The target is a LytTr DNA-binding domain-containing protein from Cohnella, and the sequence here may be just one domain of it. The site is mostly strands and loops, with a stretch of helix alongside.

Target sequence: MQLPLLNSEGVIRWVDGQDILYLQTDGSGDVTLFAYDETYKAISTVKELFRLLEPAGFVRVDRGTVVNPSRIDSFDPLLNVARIRTSESIILISVPERMLGILKLFGTGGE

The starting design is a helical minibinder of 92 residues: KKKKKKKKKKKKKKKKFEKAKELLKKMQKLQIEINDLIRDLPESGSSSKEIEELREIQEELQEEFQEVAEDFTQDDLKDLLKVIIKFMKKNQ

In silico complex, binder last:
């Protein structure tokens, strides 16, 4: 599915939801969506974006964070983090212990 | 004189907003058509030429949108996106 998002230059682009690795609110309440090699801003809330992305397999791991399990690189059960690879770094997403099992299930393809 | 100029500027901005909205709706419908063609592709690839032509039209629409929305504020963009997201929800 396609989402209308703002890129770093403030230009609206139609972005494929499958290209999004995760999205997260900041301290101001703004929502940033992270792709492999760029970021986008949304005007919508985390709740509304999750509603649109949930059918594509996205999981809301806390109030401000929604992840794409198919894009998780690996997990660290000792630290309760999911690792997500971007073009420049590996991002660590803190997840509740109960959500690690769910994310592993979805991330392995649920087959 | 000052009131008349402000009223004229507001009316021109509304026209730009409606144009931007219609452009985004056209781009979404065209993207849906492109996606449908990709899904229905036989192995031949003759329809890939049609997809390429539609993608060129999509790029032209994107450029036109950028010109229309060049002077939009962040609040204008927020209002526009709210309308489009509501349209996306109702499009099902």
């Amino acid at each position: 599915m396609q989402l209308p998002l703002l890129n770093s230059e403030g230009v609206i682009r139609w972005v494929d939801g499958q290209d999004i690795l995760y999205l997260q609110t900041d301290g101001s309440g703004d929502v940033t969506l992270f792709a492999y090699d760029e970021t986008y801003k949304a005007i919508s809330t985390v709740k509304e974006l999750f509603r649109l992305l949930e059918p594509a397999g996205f999981v809301r791991v806390d109030r401000g964070t929604v992840v794409n399990p198919s894009r998780i690189d690996s997990f660290d059960p000792l630290l309760n983090v999911a690792r997500i690879r971007t073009s420049e770094s590996i991002i660590l997403i803190s997840v509740p212990e109960r959500m690690l099992g769910i994310l592993k299930l979805f991330g392995t393809g649920g087959e | 004189k000052k009131k008349k100029k402000k009223k004229k500027k507001k009316k021109k901005k509304k026209k730009k907003f409606e144009k931007a909205k219609e452009l985004l709706k056209k781009m979404q419908k065209l993207q849906i058509e492109i996606n449908d063609l990709i899904r229905d592709l036989p192995e031949s690839g003759s329809s890939s030429k049609e997809i390429e032509e539609l993608r060129e039209i999509q790029e032209e629409l994107q450029e036109e949108f950028q010109e229309v929305a060049e002077d939009f504020t962040q609040d204008d963009l927020k209002d526009l996106l709210k309308v489009i997201i509501k349209f996306m929800k109702k499009n099902q």

Every structure and binding outcome below is computed rather than measured.

## Candidate 1: Lys89 to leucine

Leucine in place of Lys89, in the binder's third helix, ranks higher and is kept. The lysine sits near the target's Arg51, another positive charge, whereas leucine rests against Arg51 and Leu52. Trading repulsion for nonpolar contact is the likely benefit.

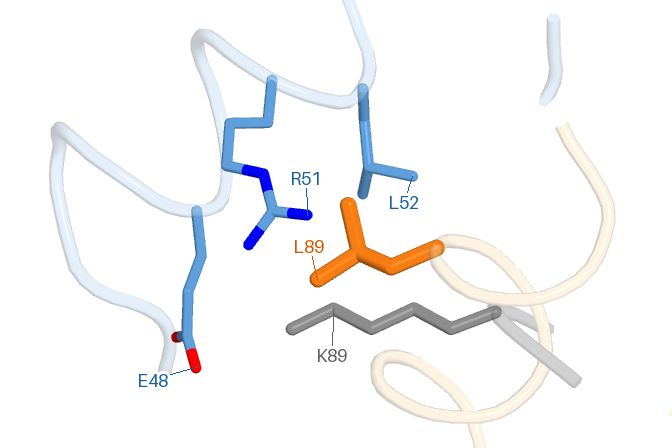
Leucine (orange) in place of Lys89 (gray), with target Glu48, Arg51 and Leu52 (blue). These views use one predicted model apiece and draw its polar contacts as dashes; some don't hold up in repeat predictions, and the text doesn't count them.

## Candidate 2: Leu81 to glutamine

Glutamine in place of Leu81, also in the third helix, is a predicted gain and carries forward. Leucine touches the target's Pro4, Ile12 and Ile43. Glutamine hydrogen bonds to the backbone of Pro4, Lys41 and Ile43 while contacting Leu6 and Ala42. Its amide can both donate and accept, so it probably satisfies polar backbone groups within this greasy patch.

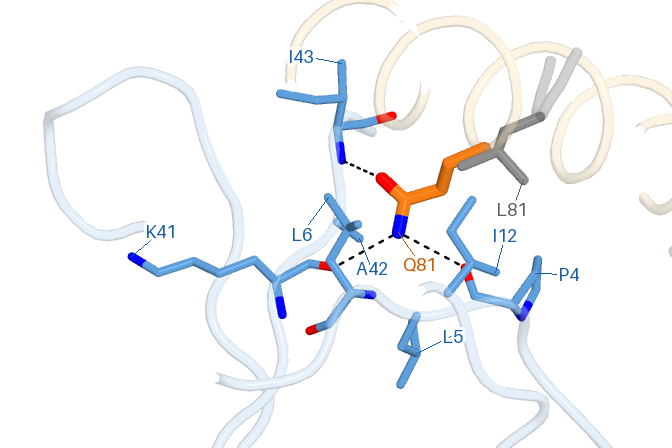
Glutamine in place of Leu81, with target Pro4, Leu6, Lys41, Ala42 and Ile43.

## Candidate 3: Gln31 to histidine

Histidine in place of Gln31, in the first helix, ranks about the same and is not adopted. Both residues touch the target's Gln2, and histidine also reaches Trp14. That addition may be offset by the second helix losing contacts with target Val11, Ile12 and Arg13.

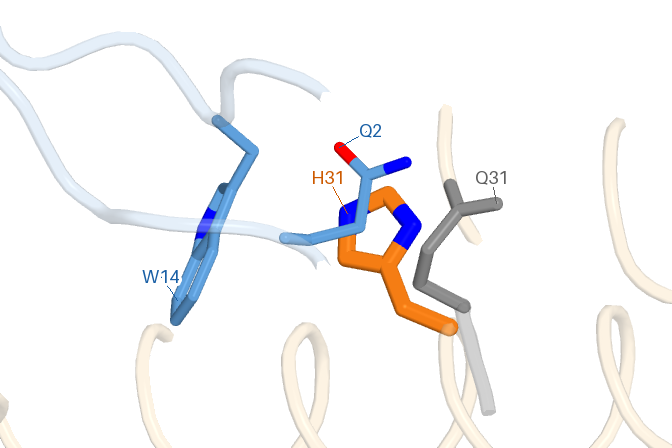
Histidine in place of Gln31, with target Gln2 and Trp14.

## Candidate 4: Gln28 to phenylalanine

Phenylalanine in place of Gln28, in the first helix, is predicted to be advantageous and joins the design. Glutamine lies against the target's Trp14, yet the new ring only grazes it. Elsewhere, binder Gln74 gains contact with target Gly10, while binder Leu24 and Gln62 lose contacts. These changes do not explain the gain.

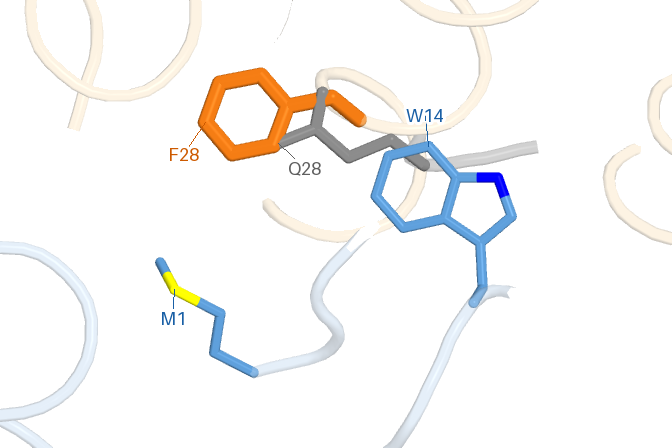
Phenylalanine in place of Gln28, with target Met1 and Trp14.

## Candidate 5: Lys78 to valine

Valine in place of Lys78, in the third helix, leaves the ranking essentially unchanged, so lysine stays. Either residue contacts the target's Ile43, suggesting that lysine's hydrocarbon stem already supplies what valine offers.

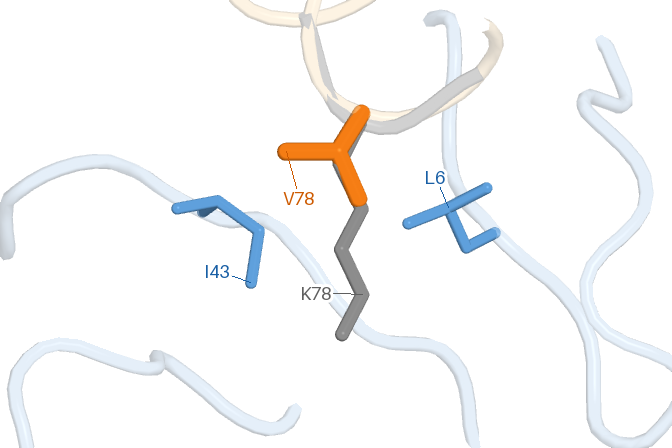
Valine in place of Lys78, with target Leu6 and Ile43.

## Candidate 6: Gln81 to isoleucine

With isoleucine in place of Gln81, predicted affinity decreases sharply, and the edit is dropped. Isoleucine touches the target's Leu6 and Ile12, but its side chain cannot hydrogen bond to the backbone of Pro4, Lys41 or Ile43. Leaving those groups without a partner probably accounts for the loss.

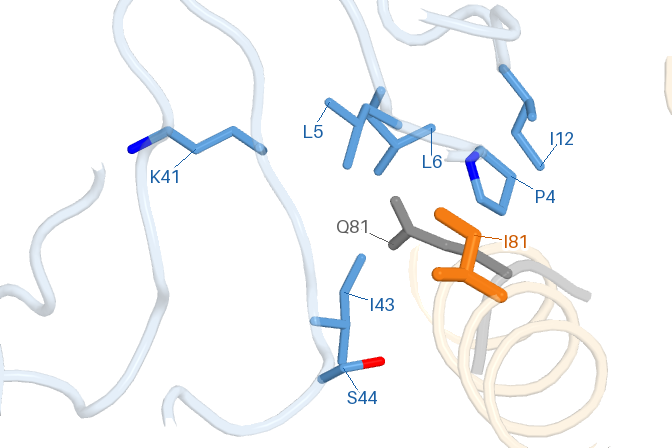
Isoleucine in place of Gln81, with target Pro4, Leu6, Ile12, Lys41 and Ile43.

## Candidate 7: Ile84 to leucine

Leucine in place of Ile84, in the third helix, ranks lower than the best design so far and is discarded. It preserves the contact with target Pro4 and adds Trp14, while binder Phe65 loses touch with target Ile12. The different branching may fit less comfortably, but the contacts give no clear cause.

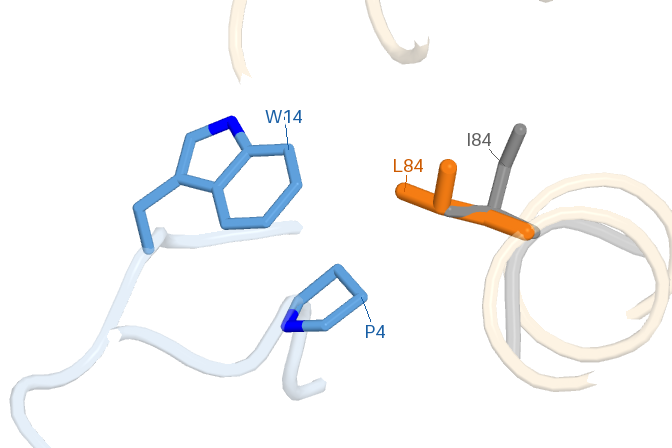
Leucine in place of Ile84, with target Pro4 and Trp14.

## Candidate 8: Phe65 to methionine

Methionine in place of Phe65, in the second helix, is predicted to destabilize the complex, so phenylalanine remains. The ring leans on the target's Ile12, which methionine hardly reaches. A broad, rigid side chain may fill this space better or better support the binder's own helices.

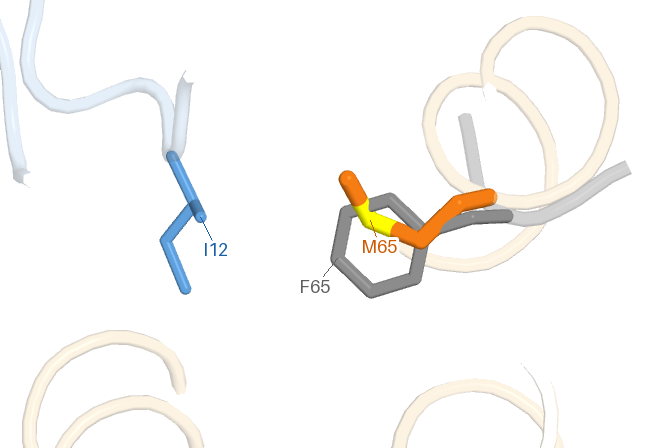
Methionine in place of Phe65, with target Ile12.

## Candidate 9: Leu89 to tyrosine

Tyrosine in place of Leu89 is predicted to be tolerated, with no real gain, and leucine stays. Leucine at this stage contacts the target's Glu48, Arg51 and Leu52, and tyrosine keeps all but Leu52. The tie suggests that removing the original positive charge matters more than the shape of its replacement.

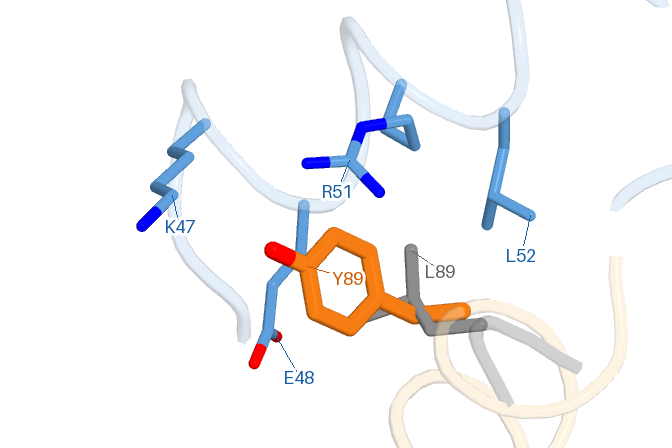
Tyrosine in place of Leu89, with target Glu48, Arg51 and Leu52.

## Candidate 10: Leu77 to methionine

Methionine in place of Leu77, in the third helix, is predicted to stabilize the complex and is retained. Leucine touches the target's Ile12, while the longer, flexible methionine spans Val11 and Ile12. Binder Gln81 also picks up target Ile12. This wider nonpolar coverage seems to outweigh the contacts lost by binder Phe65 and Gln74.

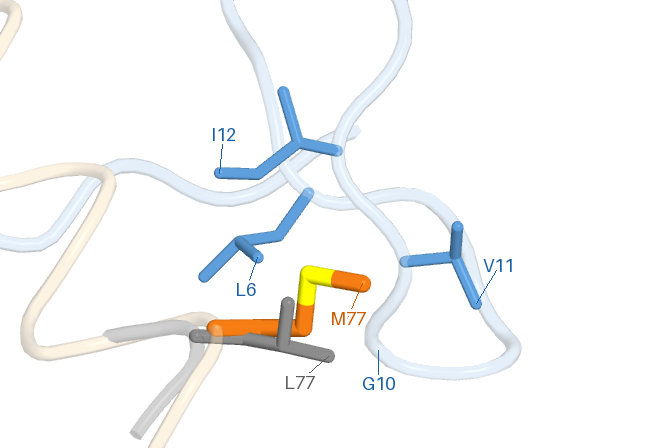
Methionine in place of Leu77, with target Gly10, Val11 and Ile12.

## Candidate 11: Met77 to serine

Serine in place of Met77 is a predicted loss and is set aside. Serine hydrogen bonds to the backbone of target Gly10 and still touches Ile12, but gives up Val11. Binder Leu80 and Gln81 also lose target Ile12. The new bond and added second-helix contacts apparently cannot replace methionine's nonpolar reach.

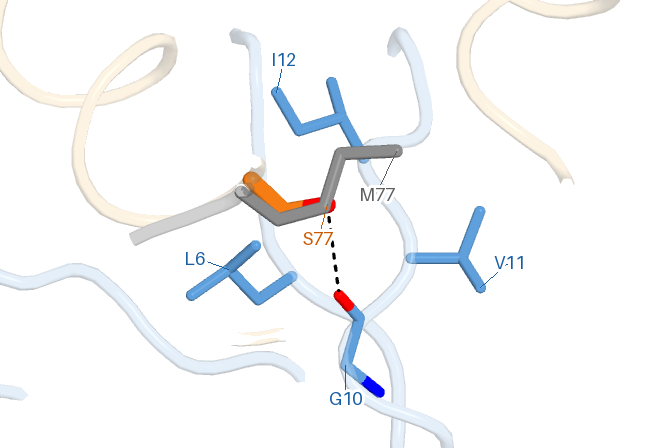
Serine in place of Met77, with target Gly10, Val11 and Ile12.

## Candidate 12: Met27 to glutamine

Glutamine in place of Met27, in the first helix, ranks about level with the best design so far and is not kept. Both lie against the target's Trp14, so this contact appears to accept a polar side chain of similar length.

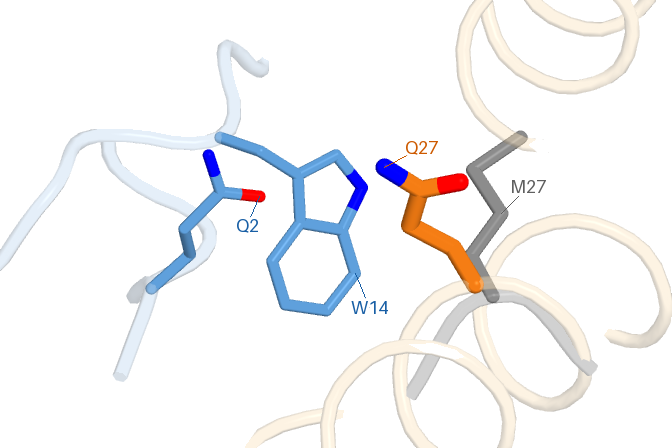
Glutamine in place of Met27, with target Gln2 and Trp14.

## Candidate 13: Lys9 to leucine

Leucine in place of Lys9, early in the first helix, is predicted to be neutral and is left out. Neither residue makes a consistent contact with the target, which fits the lack of effect.

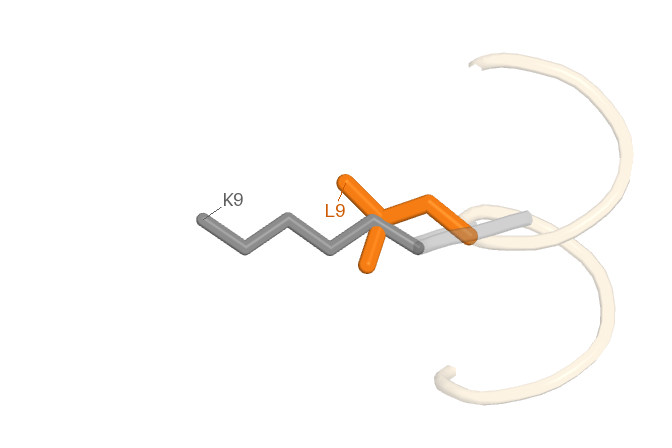
Leucine in place of Lys9, with no target residue near enough to draw.

## Candidate 14: Lys78 to arginine

With arginine in place of Lys78, predicted affinity holds about steady, and lysine stays. Arginine preserves both the positive charge and the contact with target Ile43, and its larger head group finds no new partner.

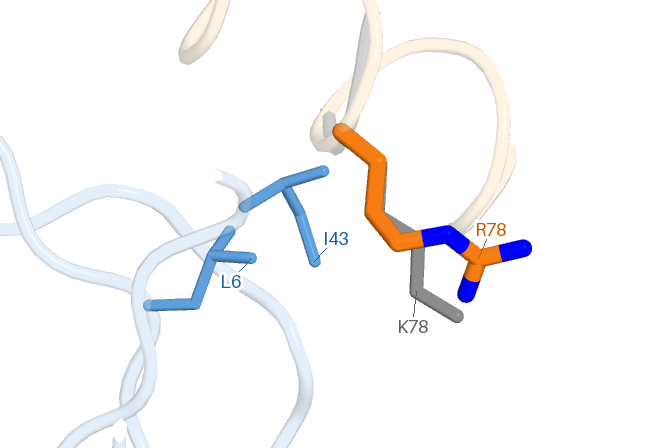
Arginine in place of Lys78, with target Leu6 and Ile43.

## Candidate 15: Gln81 to tyrosine

Tyrosine in place of Gln81 ranks far lower and is rejected. It contacts the target's Pro4, Leu5, Ile12, Ala42 and Ile43 and still hydrogen bonds to the Pro4 backbone, but the bonds to Lys41 and Ile43 disappear. A hydroxyl on a bulky ring seemingly cannot bridge these backbone segments as the amide does.

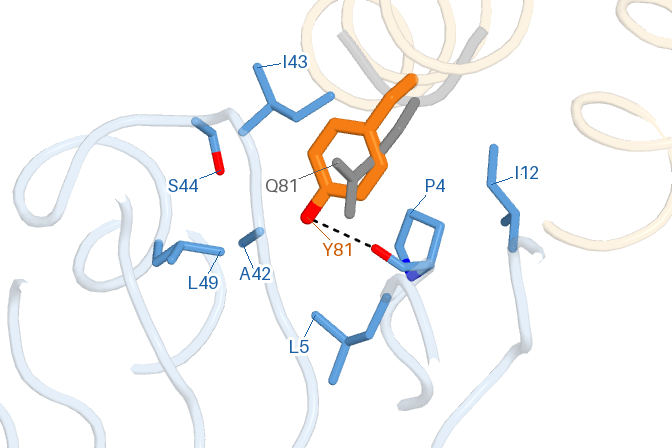
Tyrosine in place of Gln81, with target Pro4, Leu5, Ile12, Ala42 and Ile43.

## Candidate 16: Lys78 to methionine

Methionine in place of Lys78 brings neither a predicted gain nor a loss and is not carried forward. Like lysine, valine and arginine, it touches the target's Ile43. Some hydrocarbon surface appears sufficient here, with or without a positive charge.

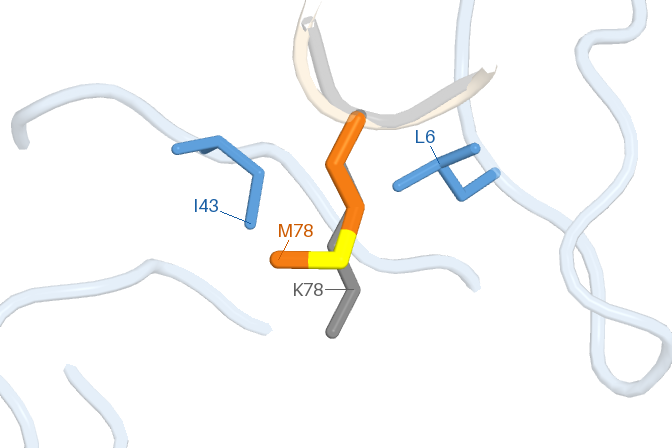
Methionine in place of Lys78, with target Leu6 and Ile43.

## Candidate 17: Asn35 to phenylalanine

Phenylalanine in place of Asn35, in the first helix, ranks about the same, so asparagine remains. Asparagine only brushes the target's Met1, and phenylalanine finds no lasting contact. The position is probably too peripheral for a large ring to help.

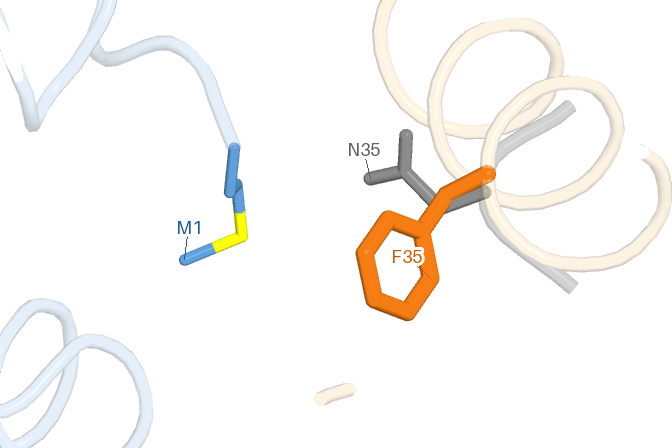
Phenylalanine in place of Asn35, with target Met1.

## The final design and what the target wants

The best design overall is candidate 10, which ranks far higher than the start. It carries phenylalanine in place of Gln28, methionine in place of Leu77, glutamine in place of Leu81 and leucine in place of Lys89.

Final sequence: KKKKKKKKKKKKKKKKFEKAKELLKKMFKLQIEINDLIRDLPESGSSSKEIEELREIQEELQEEFQEVAEDFTQDDMKDLQKVIIKFMLKNQ

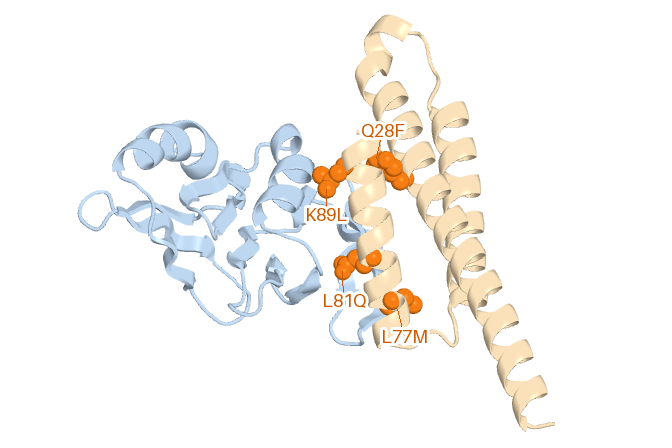
The final complex, with the target pale blue, the binder pale orange and side chains that differ from the start as orange spheres.

The final interface is predicted with confidence, and the binder's third helix carries most of it. Above all, the predictions favor glutamine at binder position 81, bonding to the backbone of target Pro4, Lys41 and Ile43. Leucine ranks lower there, and isoleucine and tyrosine far lower, despite the nonpolar surroundings.

Around that anchor, they favor a long nonpolar side chain at 77 to cover target Val11 and Ile12, isoleucine at 84 against target Pro4, and an uncharged residue such as leucine or tyrosine at 89 beside target Arg51. Phenylalanine is preferred at 28 and 65, though neither makes a firm target contact in the final model. Binder Met88 touches target Pro4, Trp14 and Leu52, and binder Lys86 forms a salt bridge with target Glu48, but no edit tests their importance.

Binder positions 9, 27, 31, 35 and 78 accept the substitutions tried without improving. The predictions argue against losing the amide at 81, placing lysine at 89, shrinking 77 to serine, and assuming that mild-looking swaps, such as leucine at 84 or methionine at 65, come free.